# Mutations in a minibinder designed against kinase-associated lipoprotein B

The target was kinase-associated lipoprotein B, or possibly one domain of it. Its modelled site consisted mainly of strands and loops, including a histidine-rich loop.

Target sequence: MSTFETGSIVKGFYKTGVYIGEITACRPQHYLVKVKAVLTHPAQGDLHHPKQADVPFFHERKALAYGEQTNIPHHMVKPYDGEVPDYTESLREATAQMRAKLNEDGSEWAKRSLHNLDILEKEYFNRP

Starting 64-residue minibinder: QFERYARRIIRRTPRRYRRALRRIRRFARSLAEGYGEDGEFLALAIFYNALEEFEEEQQQQQQQ

Co-folded model of the target and the binder:
């Protein structure tokens, strides 16, 4: 099962997001992964009440930051063979992809998720 | 692979929680649609993460 070593560039699946990162430590049940790029932005809302807008707390979830390190279970790590994109550009693309999917969805859950995304994009990209 | 994993976990879960886990399974699958080859992995990661959060919340409620 564990086939990666430190220095490996991998695709890591952390919570509801997908990242490109570098393995910086190999631990018994996890790899420590240092984030280099965002492939999929985290889902919004309550994972215990999926696709429901009417929940007590509709969670706002930020993507992991460039250089942030987190533990990812061994089985949630895949080889990555591509070029590592610029972090800021990858985040812009990931948020754009998420926005497109939410617009296609059209549900109340999607509308609340889009509201969160609007707030997050202001934080990520320093928008007034 | 995701469906087989999720079905096994749900069958081993106390009956009162199975409906919640089936909703999470559908959610994970739905979020993973459109991600091609990564879809199975993404669904698995979402389900696993939600399951961990669910189990942590149940343990806290039982120990209050």

All structures and effects described here came from computational prediction, and none was measured. Mutations always refer to the binder, and target residues are labelled as such. Each variant was built on and compared with the reference, the best design up to that point.

## Phe41Thr + Leu42Phe

Two neighbours in binder helix 3 were replaced. Their original contacts were unknown, because the starting design could not be placed reliably on the target.

Predicted binding improved greatly, and this variant became the reference. Thr41 lay against target Phe13, Met76 and Lys78, while Phe42 covered target Phe13, Thr16, Gly17, Val18 and Thr40. Shifting the aromatic ring by one position probably matched this surface better.

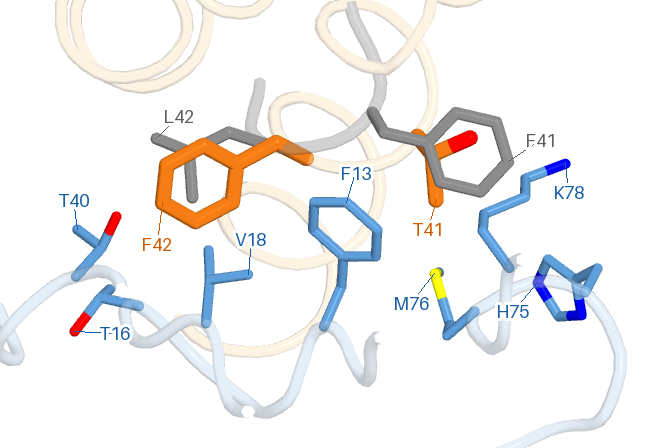
Phe41Thr + Leu42Phe, with old side chains gray, new ones orange and target residues, including Phe13, Val18 and Met76, blue. Only one of the repeated predictions is pictured each time, with dashes for its possible hydrogen bonds; some don't hold up in repeat predictions, and the text doesn't count them.

## Asn49Met + Glu53Trp

In helix 3, Asn49 touched target Lys15 and Leu47, and Glu53 met target Leu47 and formed a salt bridge with target Arg61.

The pair was predicted to be deleterious. Met49 added target Thr16 and Trp53 reached target His48, but the salt bridge disappeared, as did binder Glu57's hydrogen bond to that histidine. Extra packing apparently did not compensate for these polar interactions.

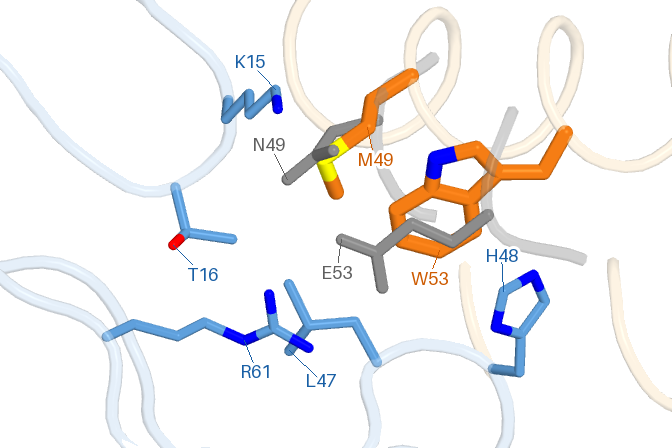
Asn49Met + Glu53Trp beside target Lys15, Leu47, His48 and Arg61.

## Thr41Phe + Glu53Asp

This variant restored phenylalanine where Thr41 met target Phe13, Met76 and Lys78, and shortened the acid paired with target Arg61.

Predicted binding fell sharply, leaving no reliable placement. The ring may have been too bulky, or aspartate too short for the salt bridge.

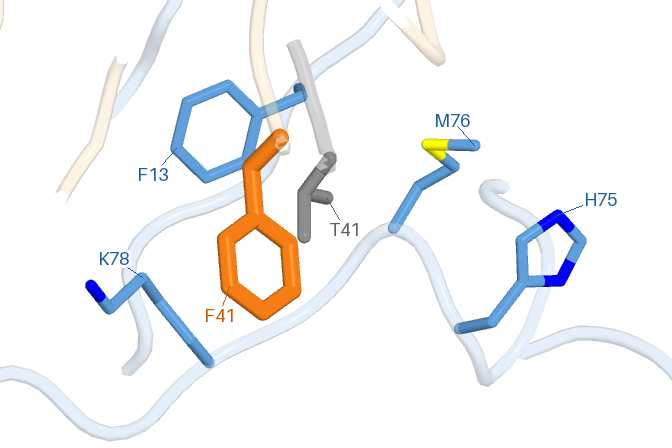
Thr41Phe near target Phe13, Met76 and Lys78.

## Ala45Gly + Asn49Trp

Ala45, in helix 3, rested on target Phe13 and Met76, and Asn49 on target Lys15 and Leu47.

The mutations were predicted to be strongly deleterious, and the binder's position became uncertain. Glycine could have loosened the helix, while tryptophan could have crowded the interface.

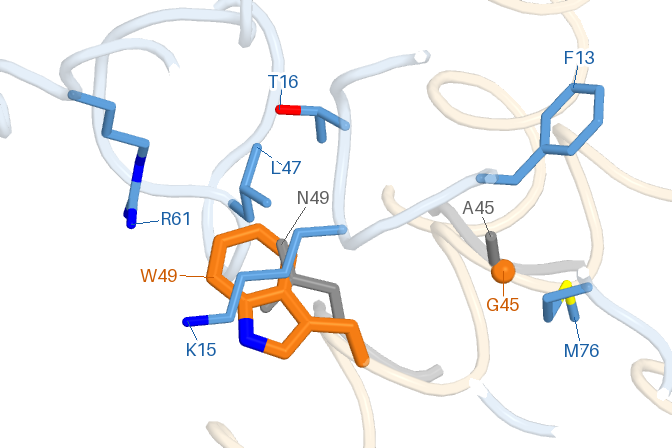
Ala45Gly + Asn49Trp with target Phe13, Lys15, Leu47 and Met76.

## Ile24Ser + Ile46Gln

Ile24 in helix 2 contacted target His48, and Ile46 in helix 3 contacted target Thr16.

A large loss of predicted binding followed, with no dependable model of the complex. Making both positions polar may have disturbed packing against the target or between the binder's helices.

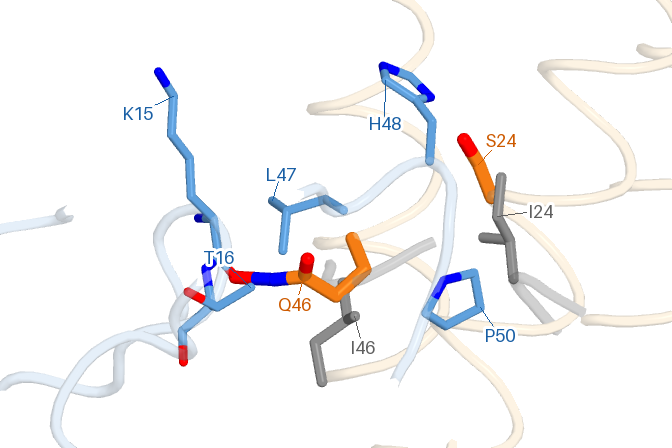
Ile24Ser + Ile46Gln near target Thr16 and His48.

## Ile24Leu + Phe42Leu

Leucine replaced both Ile24, next to target His48, and Phe42, which spanned the patch around target Phe13 and Val18.

Predicted binding was greatly reduced. Leu42 retained only target Phe13, Leu24 merely grazed target Leu47, and binder Asn49 and Glu53 lost contact with that leucine. The aliphatic side chain at 42 probably could not replace the ring's broad face.

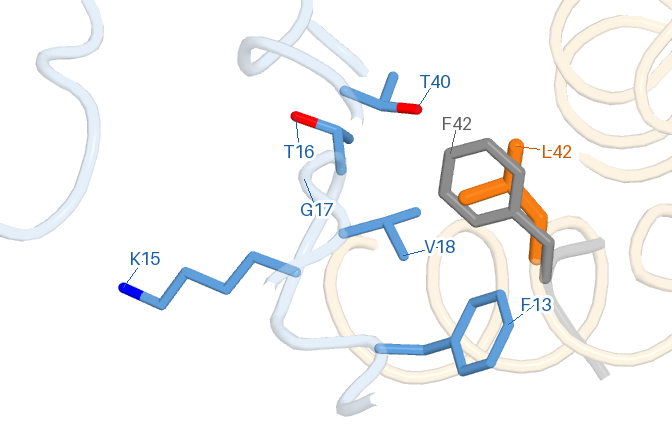
Phe42Leu against target Phe13, Thr16, Val18 and Thr40.

## Arg23Ser + Ile24Thr + Leu44Val

Arg23 and Ile24 in helix 2 touched target Pro50 and His48, respectively, and Leu44 in helix 3 touched target Met76.

The combination was predicted to be neutral and was not kept. Ser23 still met target Pro50, Thr24 hydrogen-bonded to the backbone of target Leu47, and Val44 made only marginal contact. Gains and losses may have cancelled.

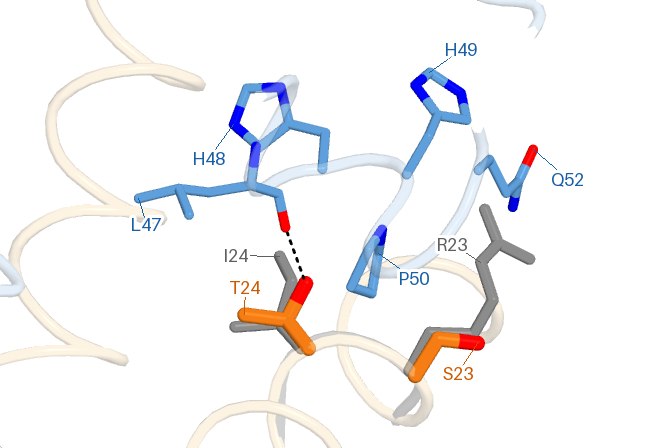
Arg23Ser + Ile24Thr beside target Leu47, His48 and Pro50.

## Ile46Arg + Phe54Asp

Charged residues replaced Ile46 and Phe54 in helix 3, which lay against target Thr16 and His48, respectively.

The predicted effect was strongly deleterious, and no trustworthy binding mode emerged. Partly burying charges in place of hydrophobic groups was a plausible cause.

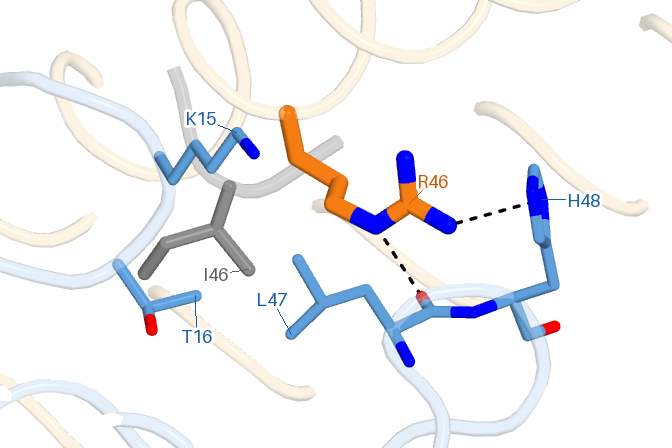
Ile46Arg near target Lys15, Thr16 and Leu47.

## Leu44Ala + Ala45Met + Glu57Leu

Leu44 and Ala45 both contacted target Met76, with Ala45 also meeting target Phe13. Further along helix 3, Glu57 hydrogen-bonded to target His48 and lay near the like charge of target Asp46.

Predicted binding dropped steeply, and the complex could not be modelled reliably. Crowding at position 45 or loss of the hydrogen bond may have outweighed any relief of repulsion.

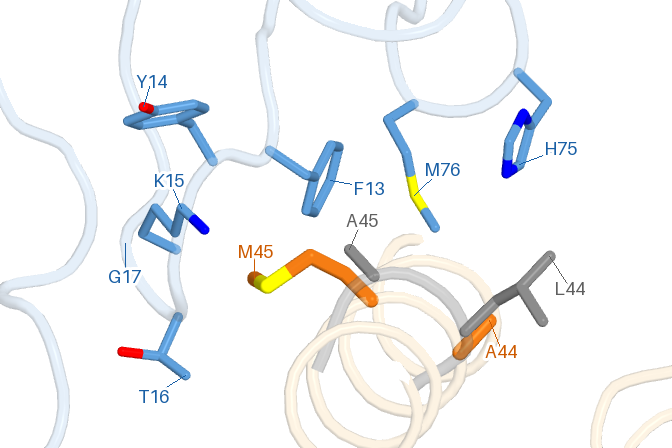
Leu44Ala + Ala45Met with target Phe13, Lys15 and Met76.

## Phe42Leu + Asn49Gln + Phe54Tyr

Phe42 covered the patch around target Val18, Asn49 met target Lys15 and Leu47, and Phe54 met target His48.

This variant reduced predicted binding. Gln49 and Tyr54 kept their predecessors' partners, whereas Leu42 again reached only target Phe13. Loss of the ring was the likeliest cause, although it was not tested alone.

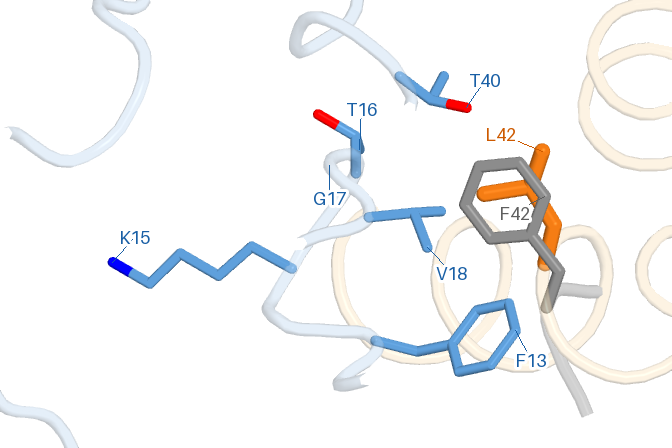
Phe42Leu beside target Phe13, Gly17, Val18 and Thr40.

## Tyr35Leu + Leu44Ser

Tyr35, in a binder loop, hydrogen-bonded to target Thr40, and Leu44 leaned on target Met76.

The changes were predicted to be deleterious. Leu35 had no consistent partner, and Ser44 only brushed target Met76. Binder residues 49, 50 and 53 also lost target Leu47, suggesting that helix 3 had shifted.

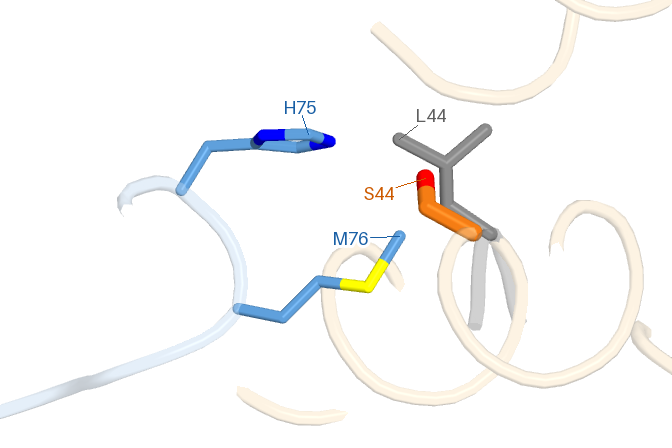
Leu44Ser near target His75 and Met76.

## Glu53Tyr + Phe54Tyr

Tyrosines replaced Glu53, the partner of target Leu47 and Arg61, and Phe54, which rested on target His48.

Predicted binding was reduced. Tyr53 now lay against target His48, which Tyr54 scarcely reached. As with tryptophan at 53, an aromatic contact seemed a poor exchange for the salt bridge.

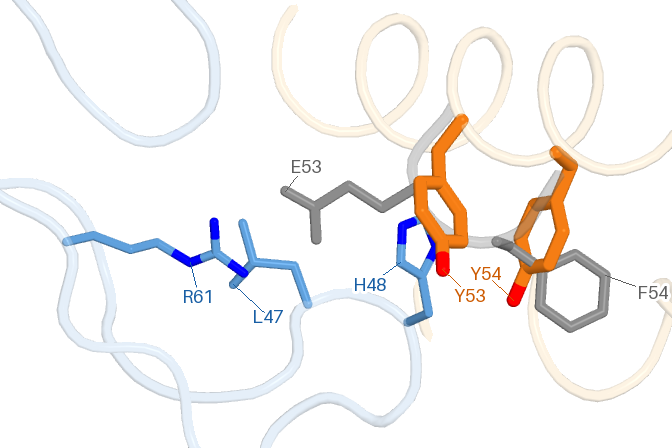
Glu53Tyr + Phe54Tyr with target Leu47, His48 and Arg61.

## Tyr35His + Asn49Gln

Tyr35 made its hydrogen bond with target Thr40, while Asn49 sat against target Lys15 and Leu47.

Predicted binding was essentially unchanged, and the reference was retained. His35 preserved the hydrogen bond and Gln49 the packing, consistent with both acting as conservative substitutions.

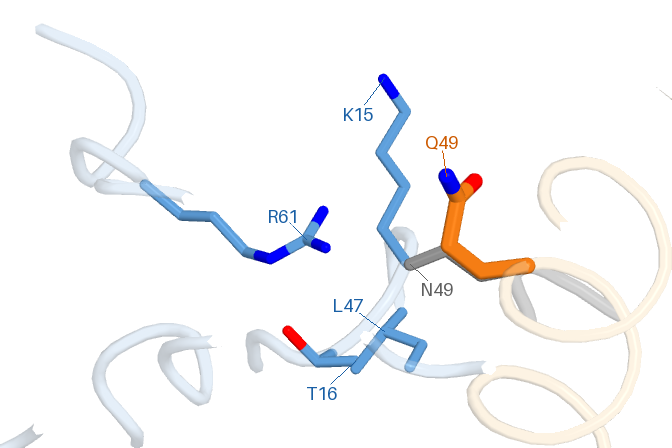
Asn49Gln beside target Lys15 and Leu47.

## Ile46Val + Asn49Ala

Smaller side chains replaced Ile46, on target Thr16, and Asn49, on target Lys15 and Leu47.

The pair was predicted to be beneficial and was carried forward. Val46 kept target Thr16, and Ala49 kept only target Lys15. Binder Tyr35 traded its hydrogen bond for contact with target Phe13, and binder Asp38 reached target Lys78. Reduced bulk and alanine's helical preference may have helped helix 3 settle.

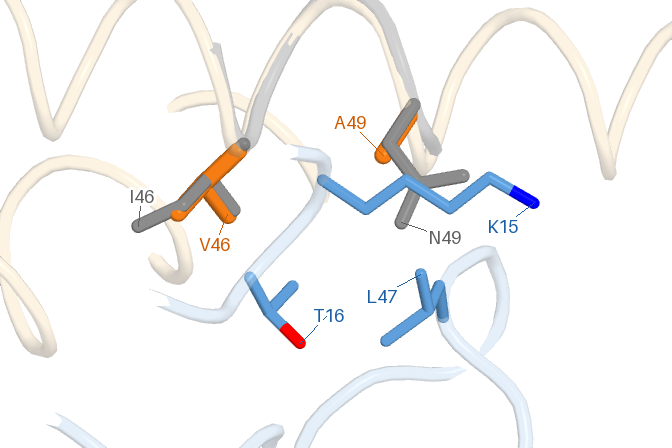
Ile46Val + Asn49Ala near target Lys15, Thr16 and Leu47.

## Arg23Ile + Glu53Ile

Arg23 contacted target Pro50. Glu53 touched target Leu47 and paired with target Arg61, but now also lay near the acidic target Asp46.

Predicted binding was severely reduced. Both isoleucines maintained the packing, so the missing salt bridge was the most evident explanation, though a contribution from position 23 could not be excluded.

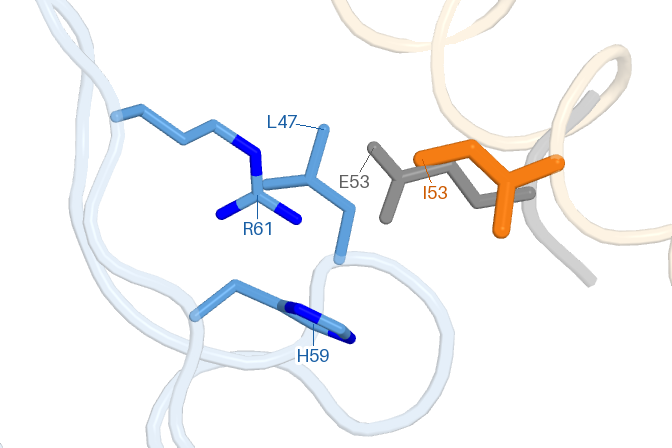
Glu53Ile with target Leu47, His59 and Arg61.

## Ala45Ser + Tyr48Gln + Ala50Gly

Along helix 3, Ala45 touched target Phe13 and Met76, Tyr48 touched target Met76, and Ala50 touched target Leu47.

Predicted binding improved, making this the new reference. Ser45 hydrogen-bonded to the backbone of target Lys15, while Gln48 and Gly50 made only glancing contacts. Binder Phe27 exchanged target Leu47 for target Ala43 and Trp109. The small hydroxyl group plausibly helped, but its effect was not isolated.

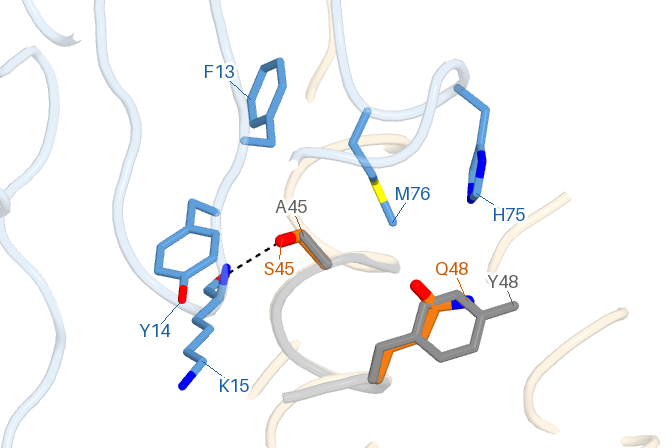
Ala45Ser + Tyr48Gln beside target Phe13, Lys15, His75 and Met76.

## Arg25Ala + Phe54Leu + Glu55Met

Phe54 lay against target His48, whereas Arg25 in helix 2 and Glu55 in helix 3 had no persistent target partners.

The predicted effect was neutral, and the mutations were not adopted. Leu54 still contacted target His48, and the other two stayed off the interface. A ring therefore seemed dispensable at 54.

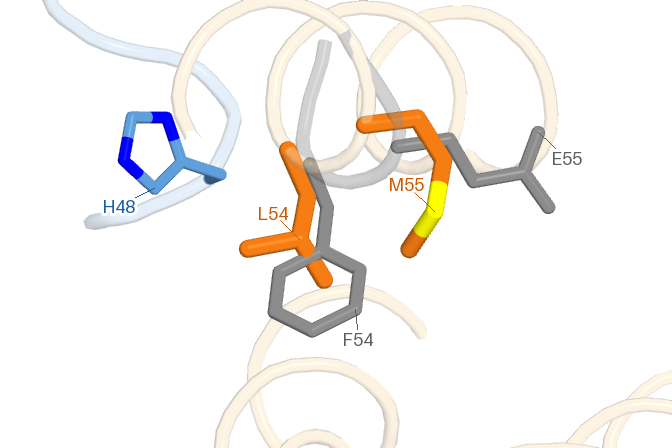
Phe54Leu + Glu55Met with target His48.

## Tyr35Met + Gln58Val

Tyr35 rested on target Phe13, and Gln58, in helix 3, made no lasting contact with the target.

This variant was predicted to be beneficial and became the reference. Met35 only skimmed target Val18 and Thr40, and Val58 remained unengaged. Binder Phe42 regained target Gly17, but other contacts were lost, including that of binder Leu44 with target Met76. The contacts did not clearly explain the gain.

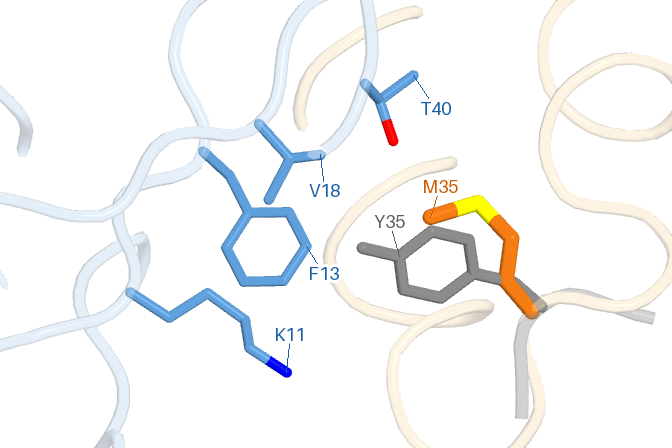
Tyr35Met near target Phe13, Val18 and Thr40.

## The accumulated mutations

The best design carried Tyr35Met + Phe41Thr + Leu42Phe + Ala45Ser + Ile46Val + Tyr48Gln + Asn49Ala + Ala50Gly + Gln58Val. Its interface was modelled with confidence, and its predicted binding was greatly improved over the start.

Final sequence: QFERYARRIIRRTPRRYRRALRRIRRFARSLAEGMGEDGETFALSVFQAGLEEFEEEVQQQQQQ

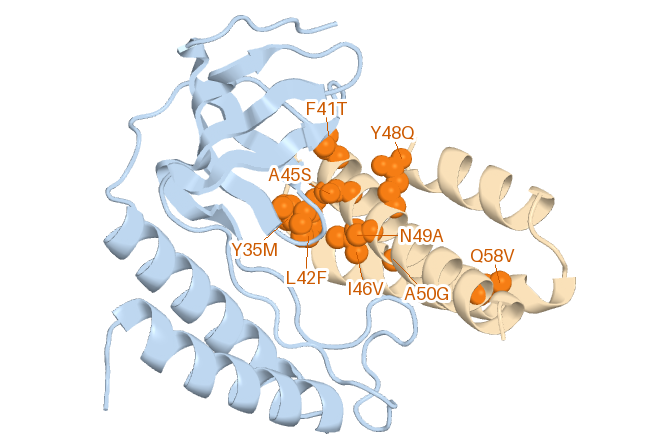
The final complex, with the target pale blue, the binder pale orange and side chains differing from the start as orange spheres.

## What the predictions favored

Because mutations were always combined, preferences at single positions remained inferences. Helix 3 carried most of the interface. The predictions favored a compact threonine at 41 beside phenylalanine at 42, whose ring covered the patch around target Phe13 and Val18. Small side chains suited the next turns: serine at 45 for the backbone of target Lys15, hydrophobic valine at 46 for target Thr16, and alanine at 49.

Acidic residues flanked this packing, with binder Asp38 paired to target Lys11 and binder Glu53 to target Arg61. Target His48 received hydrophobic contacts from binder Ile24 and Phe54 and a hydrogen bond from binder Glu57. From helix 2, Arg23 and Phe27 met target Pro50, and Ser30 hydrogen-bonded to target Lys51. Threonine at 24 and leucine at 54 appeared tolerable.

The predictions disfavored every variant that replaced Phe42 or Glu53. They also argued against combinations placing bulky side chains at 41 or 45, methionine or tryptophan at 49, polar or charged residues at 46, or aspartate at 54.